# Antibody substitutions against the UPF0235 protein UR30_C0007G0024

A tyrosine on a β-strand, touched by all three heavy-chain loops of the starting antibody, marks this site on the bacterial UPF0235 protein UR30_C0007G0024. All structures and binding effects here are model predictions, and experiments might show otherwise.

Target sequence: MLEKLKNHLASNSPTYLRVKVIPKSTKTEIVEILDDETIKIRLNAAPEKGKANIELIAYLSKTFKIPKNNITIISGHATPLKLIKII

Starting antibody Fv: VH: EVQLVQSGAEVKKPGESLKISCKGSGYTFTDYVIGWVRQMPGKGLEWMGDILPEVSDTTYSEKFKVQVTISADKSISTAYLQWSSLKASDTAMYYCARDNNIFSIKSDKFEIYWGQGTLVTVSS VL: DIVMTQTPLSLSVTPGQPASISCRSSQSLSESVEEETFHWYLQKPGQSPQLLIYKVSDRASGVPDRFSGSGSGTDFTLKISRVEAEDVGVYYCSQRVQLPLTFGQGTKVEIK

In silico complex, binder last:
Amino acid sequence: MLEKLKNHLASNSPTYLRVKVIPKSTKTEIVEILDDETIKIRLNAAPEKGKANIELIAYLSKTFKIPKNNITIISGHATPLKLIKII
Amino acid sequence: EVQLVQSGAEVKKPGESLKISCKGSGYTFTDYVIGWVRQMPGKGLEWMGDILPEVSDTTYSEKFKVQVTISADKSISTAYLQWSSLKASDTAMYYCARDNNIFSIKSDKFEIYWGQGTLVTVSS
Amino acid sequence: DIVMTQTPLSLSVTPGQPASISCRSSQSLSESVEEETFHWYLQKPGQSPQLLIYKVSDRASGVPDRFSGSGSGTDFTLKISRVEAEDVGVYYCSQRVQLPLTFGQGTKVEIK
Repeated sequence: MLEKLKNHLASNSPTYLRVKVIPKSTKTEIVEILDDETIKIRLNAAPEKGKANIELIAYLSKTFKIPKNNITIISGHATPLKLIKII
Repeated sequence: EVQLVQSGAEVKKPGESLKISCKGSGYTFTDYVIGWVRQMPGKGLEWMGDILPEVSDTTYSEKFKVQVTISADKSISTAYLQWSSLKASDTAMYYCARDNNIFSIKSDKFEIYWGQGTLVTVSS
Repeated sequence: DIVMTQTPLSLSVTPGQPASISCRSSQSLSESVEEETFHWYLQKPGQSPQLLIYKVSDRASGVPDRFSGSGSGTDFTLKISRVEAEDVGVYYCSQRVQLPLTFGQGTKVEIK
């Protein structure tokens, strides 16, 4: 799972990820990939869209060693379903 | 069968506007990126930019960013490349291509489909 | 921008003989998992480009096994073990590691 995502990020620019976030979790991590290819990520952050979004970007940046400025939420800022652009 | 069908050849004068099209069929149009590639006469390939039609998100080559507009109409499965004022130096073959930029864990095939090309000739 | 430099730019080959095309990138393409960052295309006369080799070494659907790709880092090679008449055209390497996406200048392969 994580290896395929790393491979895709390395071989495609821009890359688009479909993400579903679950805030107010005890840990920030990728949980699973849903049947519709959405990446489910739980977040150790309050549900307020600003806080959850900051935690999501920080997690992706750290996990994949990508500058935060290269990660953009292009859809779903205020909803659990998000479309993420990575360059 | 995945197909990208481009609009026909164009003969234009400098200063005229132009919008060429790329219609996708045989797949879910909004799930894939459509890119545009220029090939000047006798020259190689240049990536111009692309669009994700689902949300009309564009990515431009810096070289082409102010020269063209990339857009899409997802209701008719069509992407567009547009000039507001053509120059003679815009004379080229223009290709659209479907690219696999959206991550999918189930995809184990890498395929890129190309349109047939649209020849644009800009001359006095 | 990552500059992709192909050599030779033109290649004239006797049918049945091998051919080799080199592509060198101005920066390493191996930041992540291996050979997924580099592709080869063939543009036959009067046609659109077609994907030939993806991820450095994987043949696209319908591509014969006489075509092989190899390389890593900055140095990549396309080999044709026995050139046939249908192999005529211009071969382009390309990188997708970093924007803008860039292509080599092309290698024209002809039969002599």

Antibody residues are marked HC (heavy chain) or LC (light chain) and numbered sequentially along each chain. Unmarked numbered residues belong to the target.

## HC D57L with LC S32T/L99I

HC Asp57 in CDR-H2 hydrogen-bonds to Tyr16, touches Ile74 and forms a salt bridge with Lys85. LC Ser32 has no steady contact, while LC Leu99 rests on Ser13 and Ile87. What do leucine, threonine and isoleucine, respectively, do?

Prediction: The variant ranks lower than the start and yields no reliable pose. Losing the aspartate's polar bonds is a plausible cause, though the substitutions are not separated.

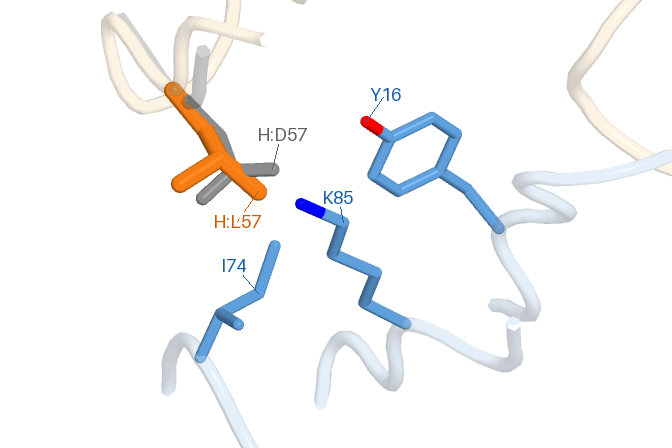
HC D57L beside Tyr16, Ile74 and Lys85, with the old side chain gray, the new one orange and target residues blue. Each close-up shows one of several predicted models, with close polar atoms joined by dashes; a bond that most other predictions lack is treated as absent in the text.

## HC V55F

HC Val55 in CDR-H2 lies against Leu83. How does phenylalanine compare?

Prediction: The predicted effect is negative. The antibody cannot be placed with confidence, so crowding by the larger ring is only a guess.

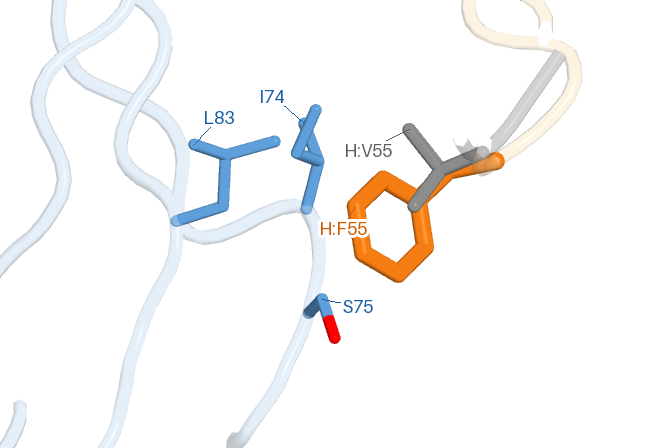
HC V55F near Ile74, Ser75 and Leu83.

## HC F110I with LC E34R/E35K

HC Phe110 in CDR-H3 grazes Asn12, and LC Glu34 and LC Glu35 in CDR-L1 make no lasting contact. What follows when the ring becomes isoleucine and both charges reverse?

Prediction: This variant scores far above the start and becomes the best design so far. LC Arg34 hydrogen-bonds to Thr15 and the backbones of Leu9, Asn12, Ile86 and Ile87, linking a helix end to the target's C-terminus. The other new residues only brush the target. Arginine's array of hydrogen-bond donors suits backbone oxygens and may explain the gain, but all three substitutions arrive, and are kept, together.

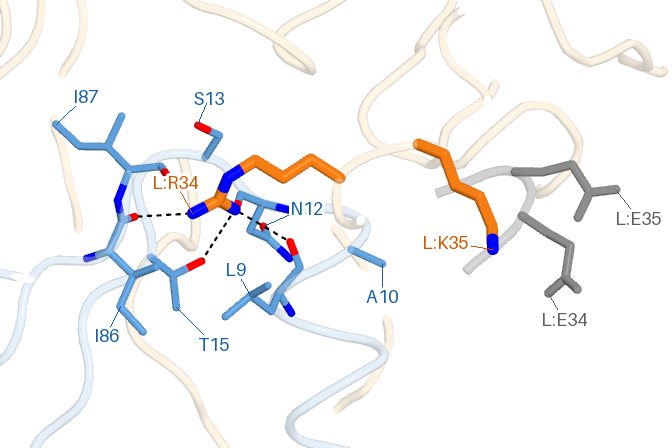
LC E34R/E35K near Leu9, Asn12, Thr15, Ile86 and Ile87, with the old binder overlaid on the new pose.

## HC L52M/I102F/S104D

HC Leu52 touches Tyr16. In CDR-H3, HC Ile102 meets Tyr16 and Arg18, and HC Ser104 hydrogen-bonds to Glu37. How do methionine, phenylalanine and aspartate fare?

Prediction: The modelled interaction gets weaker. Methionine keeps Tyr16 and phenylalanine also reaches Leu83, but HC Asp104 sits near Glu37, probably trading a hydrogen bond for repulsion.

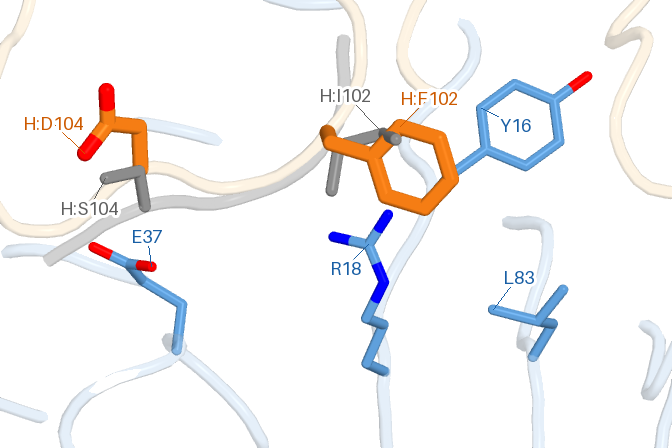
HC I102F/S104D with Tyr16, Arg18, Glu37 and Leu83.

## HC L52Q/V55I/F103Y

HC Leu52 and HC Val55 contact Tyr16 and Leu83, respectively. HC Phe103 nestles among Leu5, His8, Leu17, Ile33 and Ile39, pairing its backbone with Tyr16. What happens with glutamine, isoleucine and tyrosine?

Prediction: The combination is expected to reduce affinity. The first two positions keep their partners, but HC Tyr103 leaves the pocket for Arg18 and Leu83. Its hydroxyl may be costly to bury in such nonpolar surroundings.

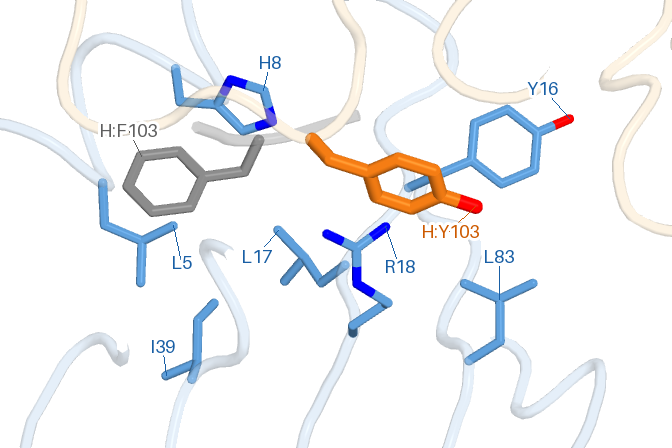
HC F103Y with Leu5, His8, Leu17, Arg18, Ile39 and Leu83.

## HC N100L/I105D with LC R34I

HC Asn100 skims His8 and Asn12, HC Ile105 leans on Lys4 and Ile33, and LC Arg34 bonds to target backbone. What do leucine, aspartate and isoleucine bring?

Prediction: The variant ranks far lower, without a dependable pose. Removing arginine's donors and putting a charge beside Ile33 could both contribute.

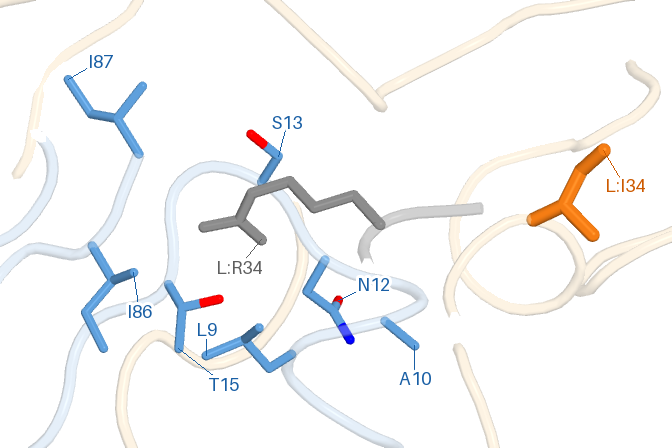
LC R34I overlaid on the earlier pose, near Leu9, Asn12, Thr15, Ile86 and Ile87.

## HC I102L

HC Ile102 sits against Tyr16 and Arg18. Does its isomer leucine behave differently?

Prediction: The ranking is essentially unchanged, and isoleucine stays. Leucine touches the same residues, suggesting that branching matters little here.

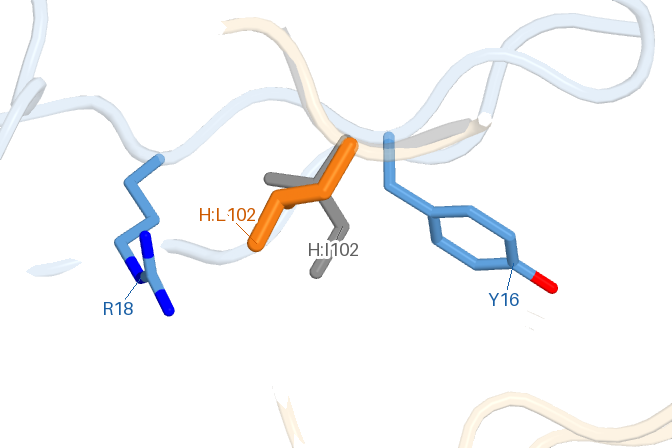
HC I102L against Tyr16 and Arg18.

## LC R96V

LC Arg96 in CDR-L3 lies along Ser13 and hydrogen-bonds to its backbone. What is the effect of valine?

Prediction: It scores below the best design so far. Valine touches Asn12 and Ser13, but its side chain cannot donate a hydrogen bond, which likely accounts for the drop.

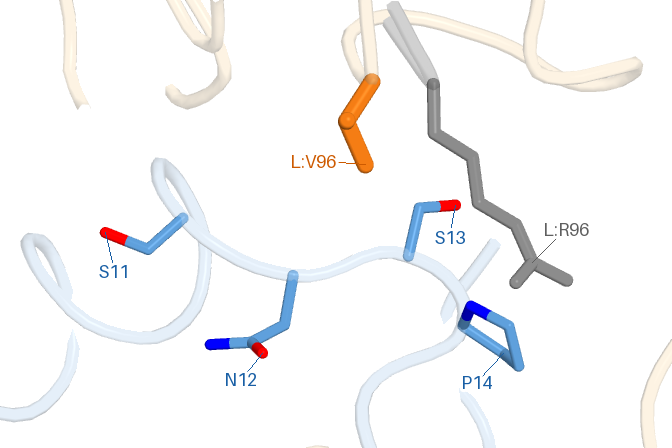
LC R96V beside Ser11, Asn12, Ser13 and Pro14.

## LC T37I

LC Thr37 in CDR-L1 pairs its backbone with Ala10 and touches Ser11 and Asn12. How does isoleucine compare?

Prediction: The predicted effect is neutral, so threonine remains. Packing spreads from Ala10 to Ser13, perhaps offsetting the loss of the backbone bond.

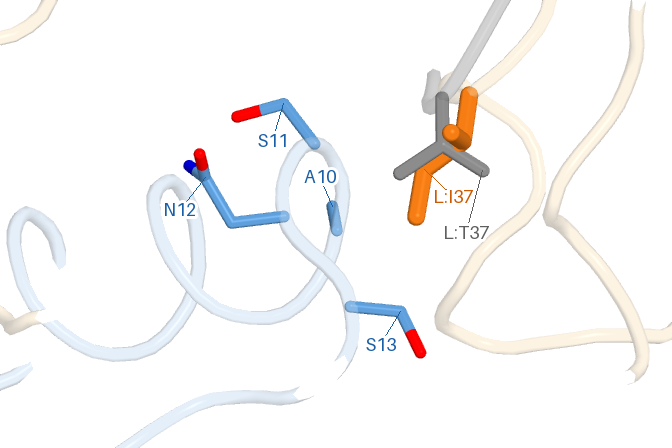
LC T37I along Ala10, Ser11, Asn12 and Ser13.

## HC D57K

HC Asp57 engages Tyr16, Ile74 and Lys85. What does lysine do there?

Prediction: The modelled interaction gets much weaker. Lysine keeps only Ile74, and HC Asn101 loses hydrogen bonds to the target's backbone. A positive charge facing Lys85 probably turns attraction into repulsion.

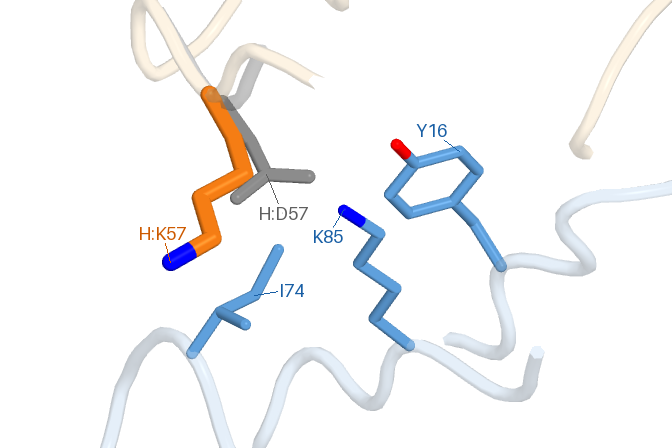
HC D57K with Tyr16, Ile74 and Lys85.

## HC V33W/L52K with LC R34Q

HC Val33 in CDR-H1 and HC Leu52 both press on Tyr16, while LC Arg34 bridges the helix end and C-terminus. How do tryptophan, lysine and glutamine fare?

Prediction: This variant ranks lower. The pose shifts, and although lysine still meets Tyr16, neither tryptophan nor glutamine holds a contact. Either loss could be responsible.

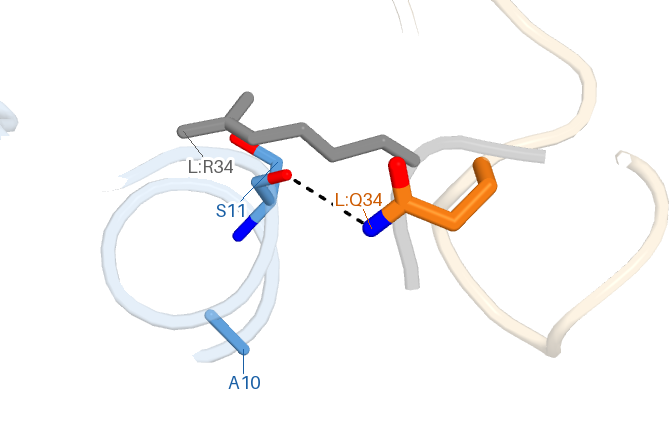
LC R34Q near Ala10 and Ser11, with the old binder overlaid on the new pose.

## LC E36L

LC Glu36 in CDR-L1 covers Ala10 and Ser11, with a backbone bond to Ala10. What does leucine change?

Prediction: The substitution is expected to enhance affinity and joins the best design so far. Local contacts persist, and HC Lys106 gains a salt bridge with Glu37. A nonpolar side chain may suit the alanine's surface better than a carboxylate does.

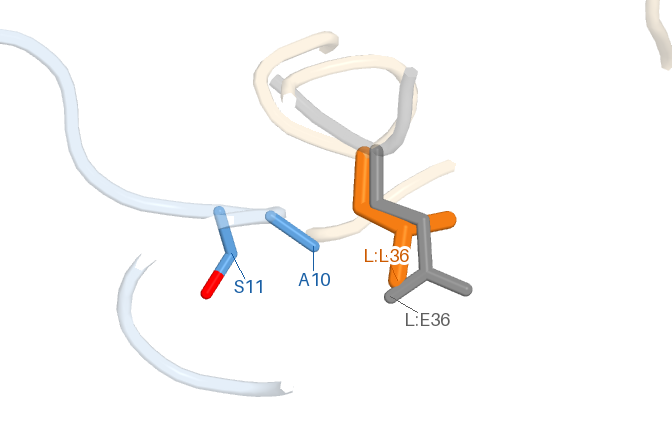
LC E36L against Ala10 and Ser11.

## HC V55W/D57Y with LC R34W

HC Val55 touches Ile74 and Leu83, HC Asp57 bonds to Tyr16 and Lys85, and LC Arg34 holds its backbone network. What if all three become aromatic?

Prediction: The predicted effect is strongly negative. HC Trp55 keeps only Leu83, HC Tyr57 packs without polar bonds, and LC Trp34 moves to Lys6 and Phe64. Ring contacts apparently cannot replace the lost bonds.

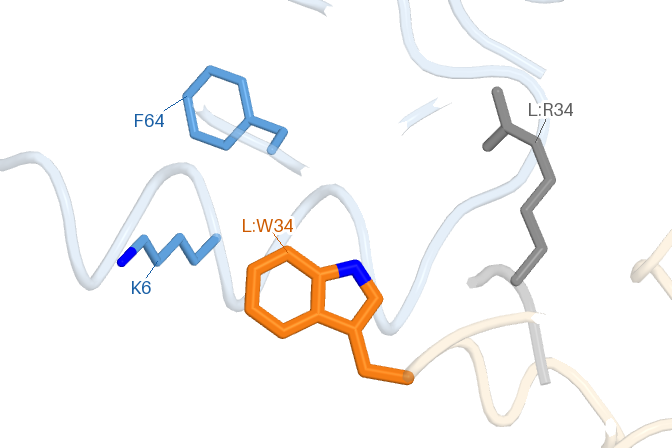
LC R34W near Lys6 and Phe64, with the old binder overlaid on the new pose.

## HC I102W

HC Ile102 contacts Tyr16 and Arg18. How does tryptophan compare?

Prediction: It scores below isoleucine. The ring adds Leu83, but the salt bridges from HC Asp31 to Arg18 and HC Lys106 to Glu37 disappear, suggesting that its bulk disturbs the surrounding fit.

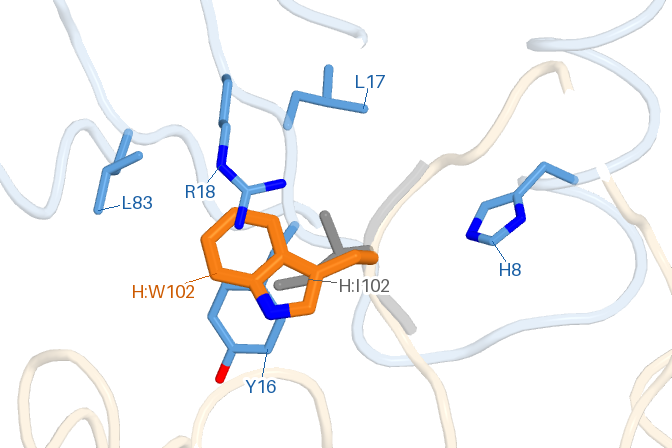
HC I102W with His8, Tyr16, Leu17, Arg18 and Leu83.

## LC R34M

LC Arg34 hydrogen-bonds to Thr15 and nearby backbone while touching Ser13, Ile86 and Ile87. What happens with methionine?

Prediction: The substitution is expected to reduce affinity sharply. Methionine finds no stable contact. This isolated change suggests that a long side chain is insufficient without arginine's charged, hydrogen-bonding tip.

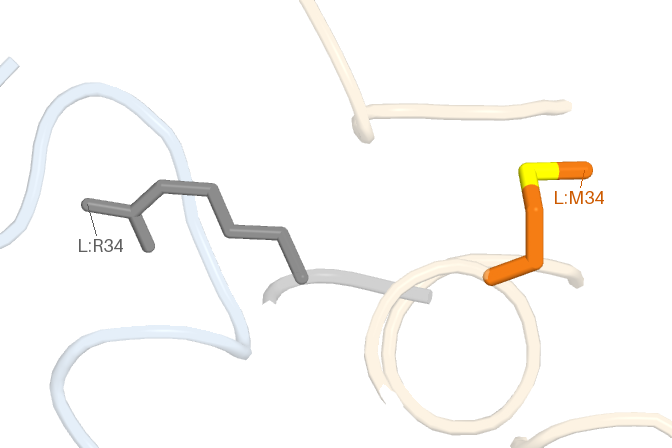
LC R34M, with the old binder overlaid on the new pose.

## LC R34Y

LC Arg34 links Leu9 and Asn12 to Ile86 and Ile87. How does tyrosine fare?

Prediction: Tyrosine ranks lower than arginine. It touches Ile66 and bonds to Asn70 and the backbones of Ala10 and Ile87, which seems to compensate only partly for arginine's network.

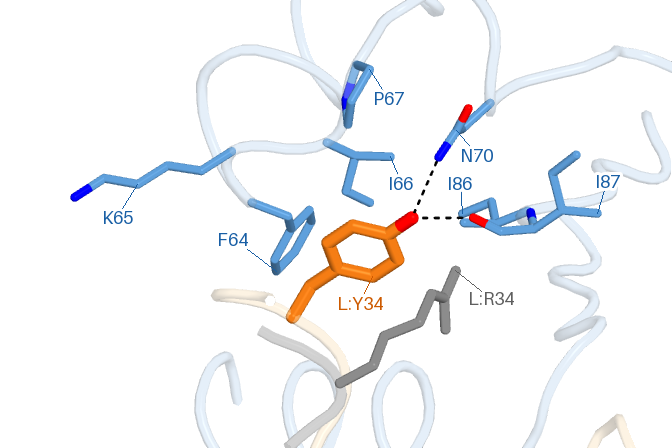
LC R34Y near Ile66, Asn70 and Ile87, with the old binder overlaid on the new pose.

## LC R96H

LC Arg96 rests against Ser13 and hydrogen-bonds with it. What does histidine do?

Prediction: The modelled interaction gets weaker. Histidine makes the same contacts, so they leave the result unexplained.

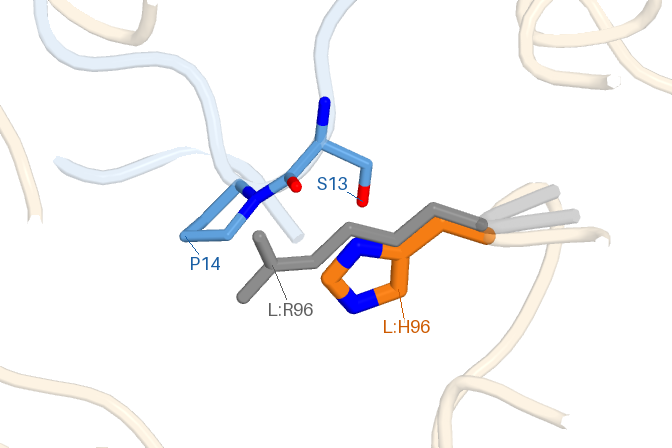
LC R96H beside Ser13 and Pro14.

## HC F110I with LC E34R/E35K/E36L

The best design overall carries these four substitutions. It ranks far higher than the start, with a confidently predicted interface.

Its sequence: VH: EVQLVQSGAEVKKPGESLKISCKGSGYTFTDYVIGWVRQMPGKGLEWMGDILPEVSDTTYSEKFKVQVTISADKSISTAYLQWSSLKASDTAMYYCARDNNIFSIKSDKIEIYWGQGTLVTVSS VL: DIVMTQTPLSLSVTPGQPASISCRSSQSLSESVRKLTFHWYLQKPGQSPQLLIYKVSDRASGVPDRFSGSGSGTDFTLKISRVEAEDVGVYYCSQRVQLPLTFGQGTKVEIK

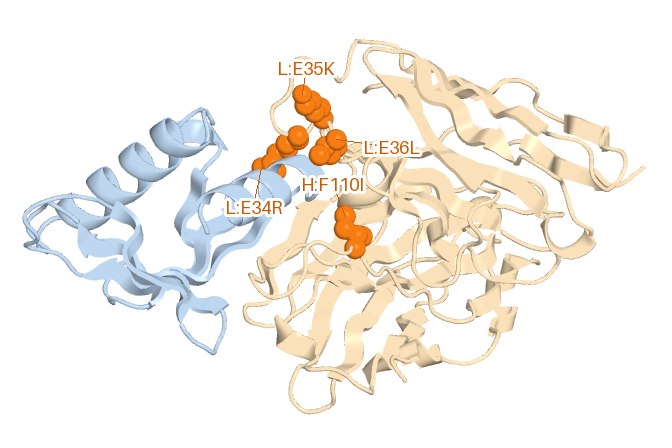
The whole complex, with the target pale blue, the binder pale orange and side chains that differ from the start as orange spheres.

## What this target wants

The predictions most clearly favor LC Arg34, donating hydrogen bonds between the helix end and C-terminus, and HC Asp57, pairing with Tyr16 and Lys85. They also prefer nonpolar LC Leu36 over Ala10 and LC Arg96 beside Ser13. HC Phe103 appears to suit the hydrophobic pocket, although no variant changes it alone.

Modest aliphatic side chains fare best at HC 55 and HC 102, while LC 37 accepts threonine or isoleucine. The predictions argue against large rings at those heavy-chain positions, a positive charge facing Lys85 and every tested replacement of LC Arg34. More tentatively, they disfavor an acid beside Glu37 or a hydroxyl in the phenylalanine's pocket.